Biochemist: The target is an outer membrane protein beta-barrel domain-containing protein from Sphingobacterium: MKYFFSALLLVFAAQLFAQQKTNQTKHLPFETIYFAGVQFNNASNLNRILKDYDSGKVPGFGWNAGAGLAYRIKQTLIGVNFSLSTSSKNDNTMNTGDFTVYVSTNAIHTGRLIFSPQLGVGTQSATFTVQKKNLNGKFEDFLTTQSNQTKLEHDAAIVDLSVTLKTSNSERTSFRPECRIGYKSSIAQNEWKVVNAAVSNVTKDRLGHFYVQLAWGIGR

The starting design is a 92-residue minibinder: MKDEQLQDFLKMFYRFLPRAEEFLEELLEELEELKKKKKDDDDDDDDDDDDIEEALEAFLPILKIALPIIKAFMAIIKKAKDDDDDDDDDDD

In silico complex, binder last:
């Protein structure tokens, strides 16, 4: 528990440390960005199996937050994003972490709006916890049941496609609020592995997430 | 957040960090190799090569900053995990 907050503080300190190094060099257009939002999860194969065994479903709605570093060359942004998410429904929970490297452009204008398409690639780790429903009717079933939870893991290379909406005046300030809409997806169908078990016939999914975020750029 | 949900989130996070570090190291190595290959190539076709090299030189500092940050988190978390595991040891 205390180490989660230590990790967040270290990310914050590293961002400040990077700003100091940028100030040593000649005027580099370096910025940090923070974001938070909502997402909609897509794991169709796992959901079909959960429905067949009356085990609920993958939570469709969730929350995300993260941070990134970006470097600007003219109208092009190059950077990294670190993102975490959590989604819960009916005691089923999905947690994800992903890290992407991306390229983006600010070159598309429409009036005062800037449309910045973004393409990223990276890695994602997901953990899904499913609650098993209790069987009614037999007393010995309640006494002998060890756990009502099964934990599944999905690890994959991912692609992240998004568009960021900005205003032209936000490009002129050190604080730049933005709206980001996008989709992350596993590049391939990857296995849902059962934690601490050897299981045959594991199902595979191309785990996907449609998301909407508010983002804030800080720096130049 | 319940303690169990927080522990599940932290277990995912601990599994994620090494994968992110590995991805970043592999990407950094590939970009350094590409930069070396472009310098050994004496073909000076057009201005697009200069823009690609400029992008590579911009990517490398960002990745080189991100990698030590991830490694520092991994080291702190590994040390904390080892201290907790030592409380459960059978007297090595």
């Amino acid at each position: 528990m205390k180490y989660f907050f230590s990790a967040l503080l270290l990310v914050f300190a590293a961002q400040l440390f990077a700003q100091q190094k940028t100030n040593q060099t000649k005027h580099l257009p370096f910025e940090t960005i923070y974001f938070a939002g909502v997402q909609f999860n897509n794991a169709s194969n796992l959901n079909r199996i959960l429905k067949d065994y009356d085990s609920g479903k993958v939570p469709g709605f969730g929350w995300n937050a993260g941070a990134g570093l970006a470097y600007r060359i003219k109208q092009t942004l190059i950077g990294v994003n670190f993102s975490l998410s959590t989604s819960s429904k009916n005691d089923n929970t999905m947690n994800t972490g992903d890290f992407t490297v991306y390229v983006s452009t600010n070159a598309i204008h429409t009036g005062r709006l800037i449309f910045s398409p973004q393409l990223g690639v990276g890695t994602q780790s997901a953990t899904f916890t499913v609650q098993k429903k209790n069987l009614n009717g037999k007393f010995e079933d309640f006494l002998t049941t060890q756990s009502n939870q099964t934990k599944l893991e999905h690890d994959a290379a991912i692609v992240d496609l998004s568009v960021t909406l900005k205003t032209s005046n936000s490009e002129r300030t050190s604080f730049r609020p933005e709206c980001r809409i996008g989709y992350k997806s596993s590049i391939a169908q990857n296995e849902w592995k059962v934690v601490n078990a050897a299981v045959s016939n594991v199902t595979k999914d191309r785990l996907g997430h449609f998301y909407v975020q508010l983002a804030w750029g800080i720096g130049r | 957040m319940k303690d169990e949900q927080l522990q599940d989130f932290l277990k995912m996070f601990y599994r994620f960090l090494p994968r992110a570090e590995e991805f970043l190291e592999e990407l950094l190595e590939e970009l350094e190799e590409l930069k070396k290959k472009k310098k050994d190539d004496d073909d000076d076709d057009d201005d697009d090569d200069d823009d690609i090299e400029e992008a590579l030189e911009a990517f490398l500092p960002i990745l080189k900053i991100a990698l030590p940050i991830i490694k520092a988190f991994m080291a702190i978390i590994k040390k904390a995990k080892d201290d907790d595991d030592d409380d459960d040891d059978d007297d090595d």

Where does it sit?

Structural biologist: Its two helices lie across the target's strands, beside the target's N-terminal helix. The strands offer a hydrophobic surface, including Tyr71, Phe82, Leu84, Phe99 and Val101, and a polar area around Asn95, Thr127, Glu153 and Asp155. All structures and outcomes here are computed predictions, not measurements.

Biochemist: Each step is compared with the best design so far, the parent sequence. What does Phe9Asn/Arg15His do?

Structural biologist: Predicted affinity decreases sharply, and the variant cannot be placed reliably. In the parent sequence, Phe9 rests on target Leu84 and Asn95, while Arg15 forms salt bridges with target Glu153 and Asp155. Asparagine is polar and histidine shorter and mostly neutral, so either edit could be responsible.

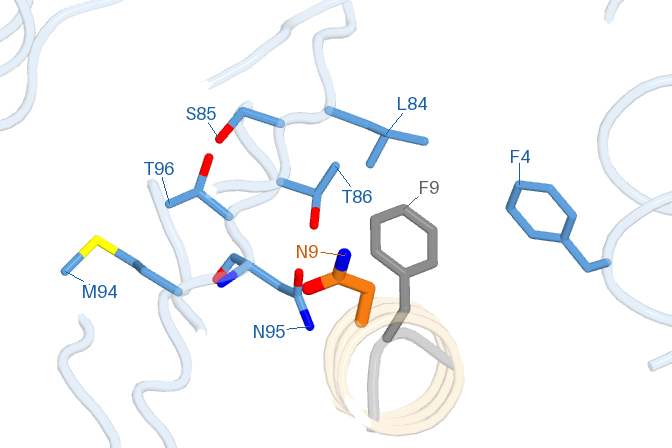
Phe9Asn is laid onto the parent's pose, with the old side chain gray, the new one orange and target residues, including Leu84 and Asn95, blue. Throughout, dashed lines are the polar contacts of just the one model drawn; some don't hold up in repeat predictions, and the text doesn't count them.

Biochemist: What about Leu6Ala/Phe73Leu?

Structural biologist: Predicted affinity is about the same, so the parent sequence stays. Binder position 6 lets go of target Met1, and position 73 keeps target Leu10 but loses Ala7 and Val11. Those lost contacts near the target's N-terminus appear dispensable.

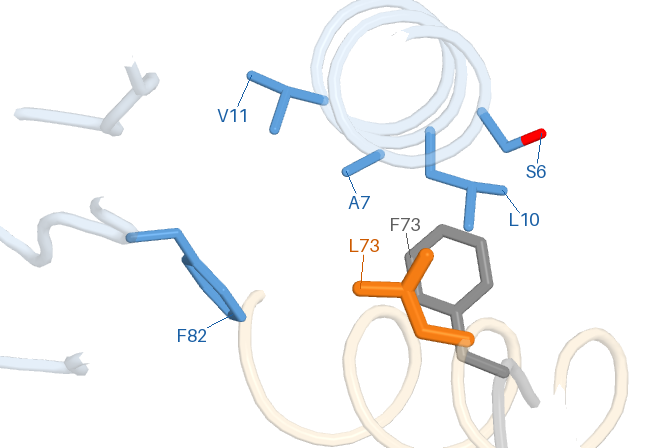
Phe73Leu is shown with target Ala7, Leu10, Val11 and Phe82.

Biochemist: And Arg19Met/Ala66Val?

Structural biologist: This step is predicted to weaken binding greatly, and no dependable pose emerges. Methionine cannot reproduce the salt bridge from binder Arg19 to target Asp155. Binder Ala66 only grazes target Val80, though a branched valine might crowd that spot or suit the helix less well.

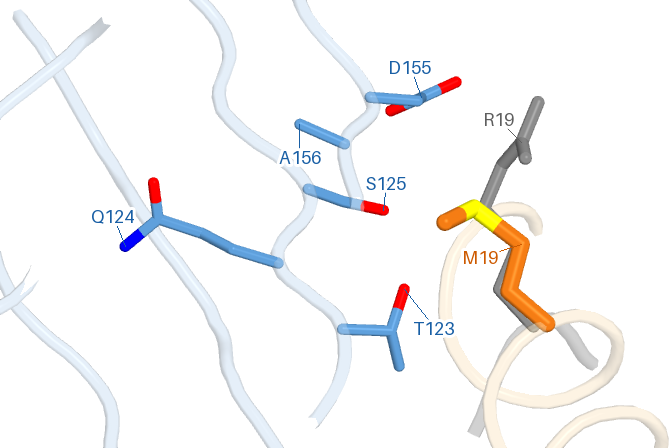
Arg19Met appears beside target Thr123, Ser125 and Asp155.

Biochemist: How does Leu10Phe/Leu27Val fare?

Structural biologist: Predicted affinity decreases, and the binder's placement becomes uncertain. Beforehand, binder Leu10 just brushes target Met1, and binder Leu27 lies against target Val101. Valine may be too short or phenylalanine too bulky, but there are no reliable new contacts to judge by.

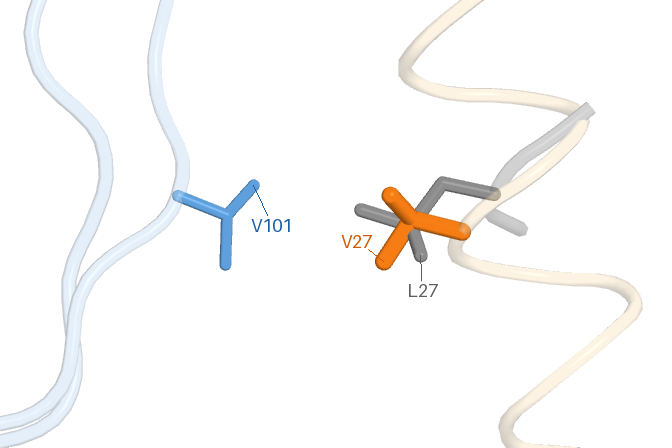
Leu27Val is shown with target Val101.

Biochemist: What happens with Phe16Met/Glu30Asp?

Structural biologist: Predicted affinity increases, and this becomes the parent sequence. Binder Met16 keeps the ring's contacts with target Phe82, Gly97, Asp98 and Ser125, though not Phe99. Binder Asp30 meets target Tyr3 and hydrogen-bonds to Ser6, whereas the glutamate has no lasting partner. Methionine's flexibility or the new polar contact could explain the gain.

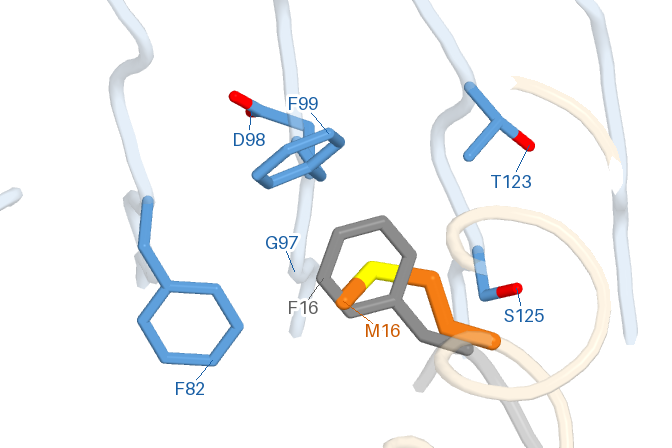
Phe16Met is shown near target Phe82, Gly97 and Ser125, with the old binder laid onto the new pose.

Biochemist: What about Phe59Leu/Ala66Gly?

Structural biologist: The pair is predicted to weaken binding and is dropped. Binder position 59 retains target Ile78 but loses Leu9, Ala13 and Val101, and position 66 loses target Val80. Both edits remove hydrophobic surface, and glycine may also loosen the helix.

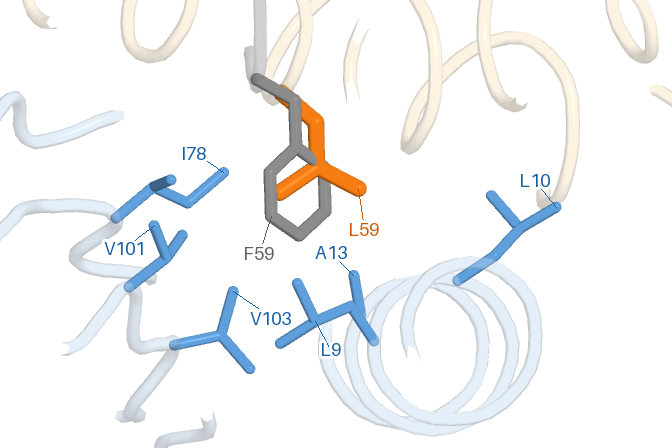
Phe59Leu appears among target Leu9, Ala13, Ile78 and Val101.

Biochemist: And Asp30Lys/Glu33Arg?

Structural biologist: Here predicted affinity decreases. Binder Asp30 and Glu33 hydrogen-bond to target Ser6 and Tyr3, respectively, and neither replacement finds a stable partner. Carboxylates can accept hydrogen bonds from those hydroxyls, while lysine and arginine side chains are donors, which may account for the loss.

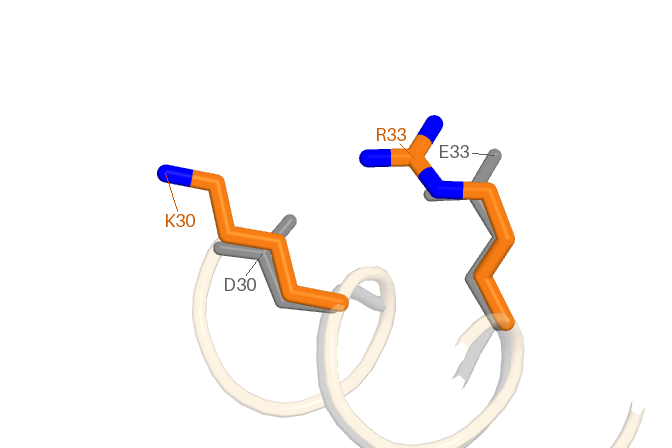
Asp30Lys/Glu33Arg is shown with the old binder laid onto the new pose and no target residue near enough to draw.

Biochemist: What does Met12Asn/Pro61Ile do?

Structural biologist: It is predicted to strengthen binding, and both edits are carried forward. Where binder Met12 simply lies against the strands, Asn12 hydrogen-bonds to the backbone of target Asn95, Ser125 and Thr127, and to the Thr127 side chain. An amide, both donor and acceptor, seems well suited to this polar area. Binder Ile61 keeps proline's contact with target Tyr71, adds Phe30 and may make the helix more regular, so the credit cannot be divided.

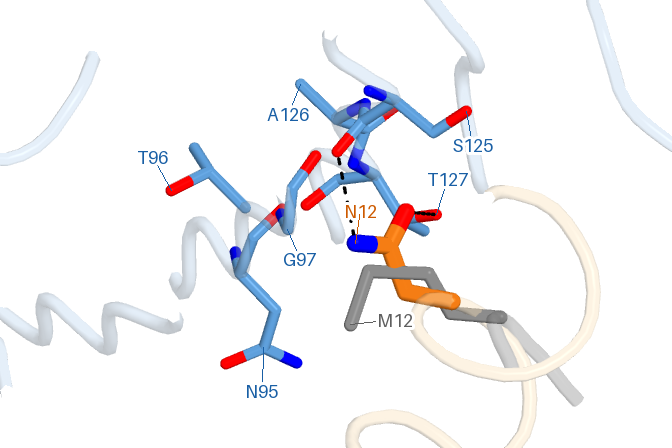
Met12Asn is shown with target Asn95, Ser125 and Thr127.

Biochemist: How about Phe23Tyr/Ile70Met?

Structural biologist: Predicted affinity decreases steeply. Binder Tyr23 keeps target Val101 and Val121 but loses Phe99 and Gly122, while binder Met70 gives up isoleucine's hold on target Phe82 and Phe99. Binder Asn12 also loses its hydrogen bond to target Ser125. A hydroxyl on a hydrophobic surface, a poorer fit at position 70, or both could be the cause.

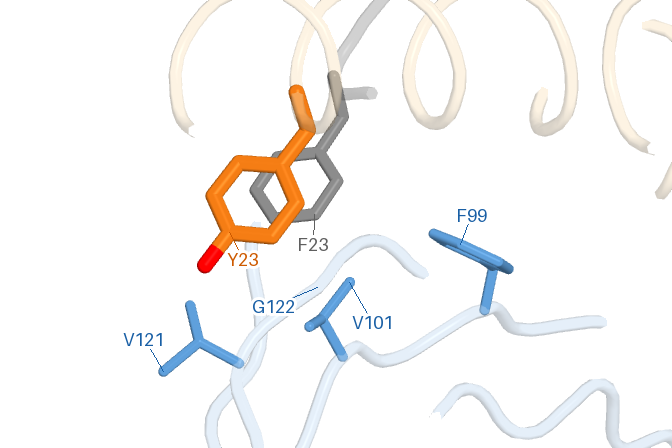
Phe23Tyr appears with target Phe99, Val101, Val121 and Gly122.

Biochemist: What follows from Arg15Glu/Ile62Ala?

Structural biologist: A large decrease in predicted affinity, with no trustworthy pose. Glutamate would put a negative charge where binder Arg15 pairs with target Glu153 and Asp155. Alanine removes most of binder Ile62, which spans target Phe30, Leu69, Ala70, Tyr71 and Gly79. Repulsion and lost packing are both plausible.

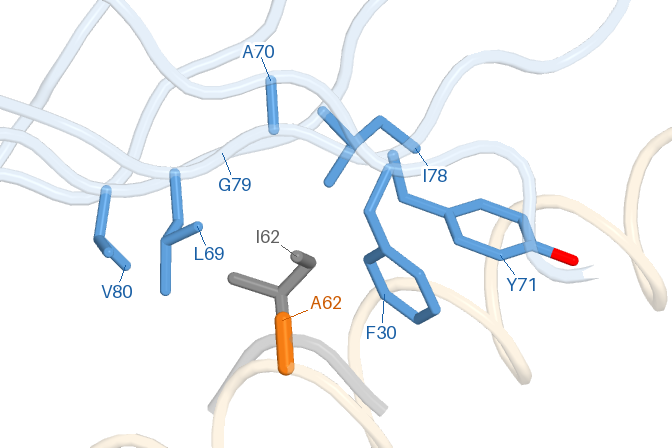
Ile62Ala is laid onto the parent's pose near target Phe30, Leu69 and Tyr71.

Biochemist: And Phe9Leu/Phe23Leu?

Structural biologist: Predicted affinity hardly moves, and neither edit is kept. Binder Leu9 holds target Leu84 and Asn95 but not Thr86. Binder Leu23 keeps target Gly122 and trades Phe99, Val101 and Val121 for Phe5. Meanwhile binder Met16 picks up target Phe99 and Thr123, perhaps compensating. Neither binder ring seems essential.

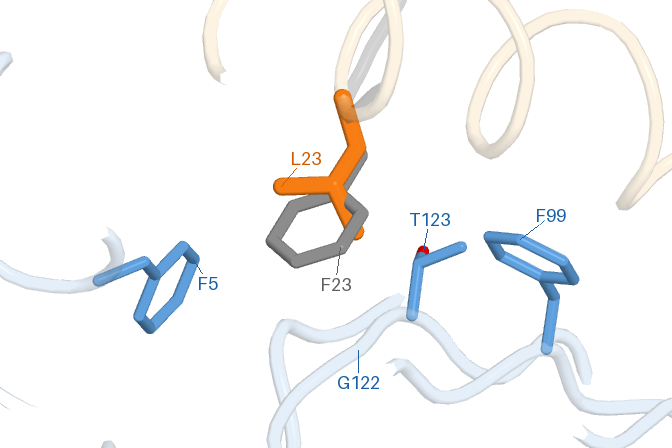
Phe23Leu is shown near target Phe5, Phe99 and Gly122, with the old binder laid onto the new pose.

Biochemist: What about Leu27Ile/Phe59Met?

Structural biologist: This step leaves predicted affinity essentially unchanged, so the parent sequence stands. Binder Ile27 only skims target Val101, and binder Met59 loses it while retaining target Ile78. Close contact with Val101 from these positions appears to be optional.

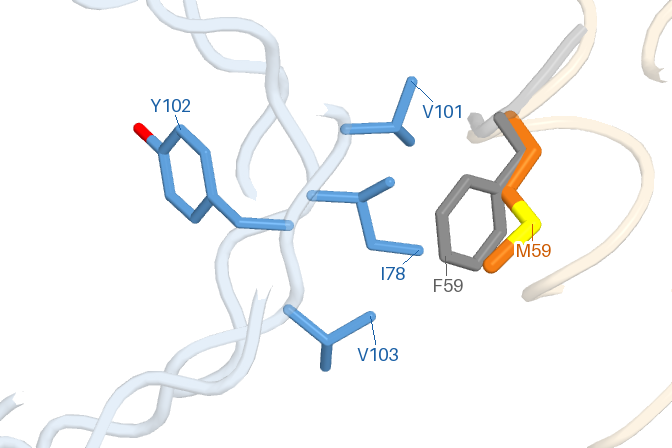
Phe59Met appears beside target Ile78 and Val101.

Biochemist: How does Phe9Val/Leu24Ile fare?

Structural biologist: Predicted affinity increases, giving a new parent sequence. Binder Val9 still meets target Leu84 and Asn95, losing Thr86, and binder Ile24 sits on target Phe99 as leucine does. Nearby, binder Phe13 gains target Phe82, and binder Met16 gains target Phe99 and Thr123. The helix may settle better, but those gains also appear with Phe9Leu/Phe23Leu, so the contacts do not fully explain the result.

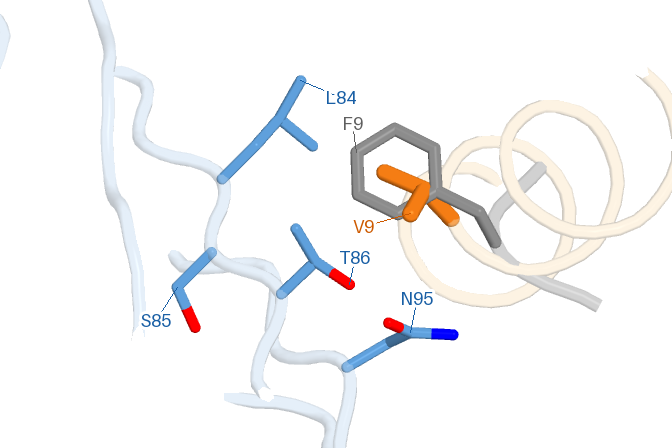
Phe9Val is shown with target Leu84, Thr86 and Asn95.

Biochemist: What does Leu28Ile/Ala55Glu do?

Structural biologist: It is predicted to weaken binding. Binder position 28 has no persistent partner either way. Binder Glu55, like alanine, lightly touches target Ile73 and Ile78, now also Thr76, while binder Ala58 loses target Ile78. A charge beside those hydrophobic residues may be unfavorable, though the contacts change little.

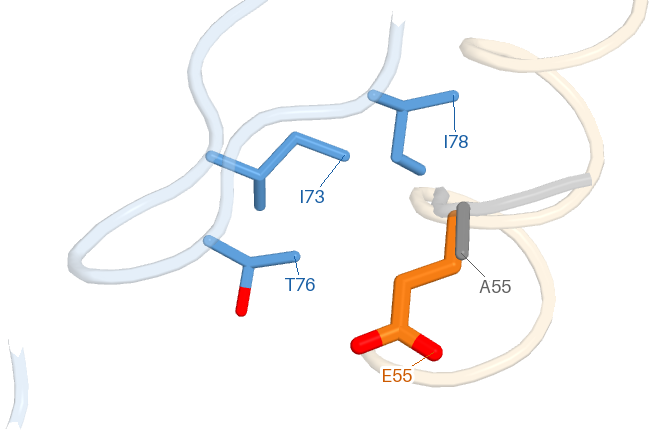
Ala55Glu appears with target Ile73, Thr76 and Ile78.

Biochemist: And Ala20Gly/Ala80Gly?

Structural biologist: Predicted affinity decreases greatly, and the pose shifts. Binder position 20 nearly loses target Phe99, position 80 loses target Tyr3, and binder Asn12 no longer bonds to the backbone of target Ser125 and Thr127. Glycine removes a methyl group and favors helices less, and either effect could unseat the binder.

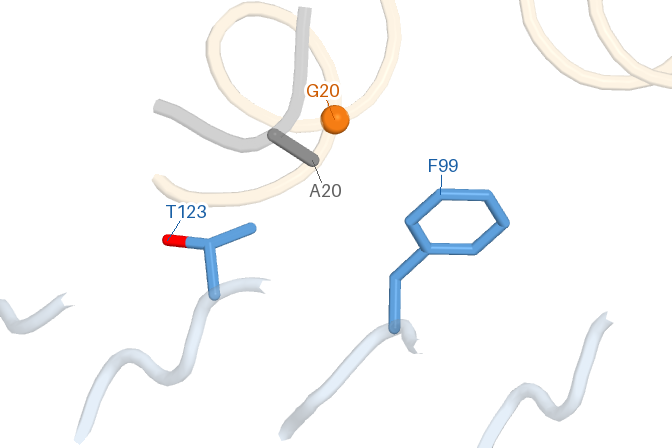
Ala20Gly is shown with target Phe99 and Thr123.

Biochemist: What about Val9Ile/Leu27Phe?

Structural biologist: Predicted affinity stays about level, and the parent sequence is retained. Both residues keep their old partners, with binder Ile9 adding target Thr86 and binder Phe27 adding target Ser6 and Leu9. Extra contact need not mean stronger predicted binding.

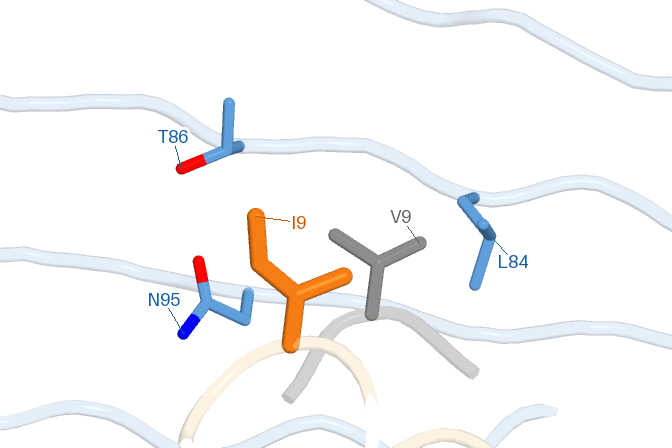
Val9Ile appears beside target Leu84, Thr86 and Asn95.

Biochemist: Which design is best overall?

Structural biologist: The one carrying Phe9Val/Met12Asn/Phe16Met/Leu24Ile/Glu30Asp/Pro61Ile, which has a confidently modelled interface and far higher predicted affinity than the start: MKDEQLQDVLKNFYRMLPRAEEFIEELLEDLEELKKKKKDDDDDDDDDDDDIEEALEAFLIILKIALPIIKAFMAIIKKAKDDDDDDDDDDD

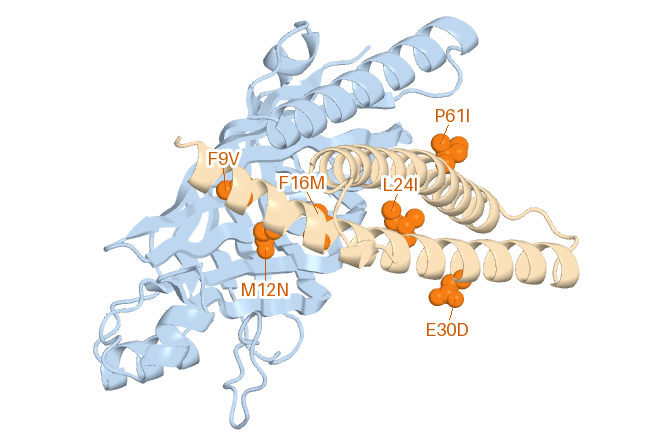
The final complex shows the target in pale blue and the binder in pale orange, with side chains that differ from the start as orange spheres.

Biochemist: So what does this target want from a binder?

Structural biologist: The predictions favor hydrophobic coverage of the strands with matched polar groups alongside, although paired edits make each position's role an inference. On the polar side, they favor an amide at binder position 12 for the target's backbone, and arginines at 15 and 19 near target Glu153 and Asp155. Acidic residues at binder positions 30 and 33 fare better than basic ones, though their contacts do not persist in the final model.

Around target Phe82 and Phe99, they favor binder Phe13, a flexible Met16, a small Ala20, and hydrophobic Phe23, Ile24 and Ile70. Binder Ile61 and Ile62 cover target Phe30 and Tyr71, and valine or isoleucine at position 9 suits target Leu84. Binder positions 6, 23, 27, 59 and 73 tolerate some hydrophobic alternatives.

The predictions argue against replacing the arginines, trimming Ile62, putting polar or charged groups at positions 9, 23 or 55, and swapping the interface alanines for glycine.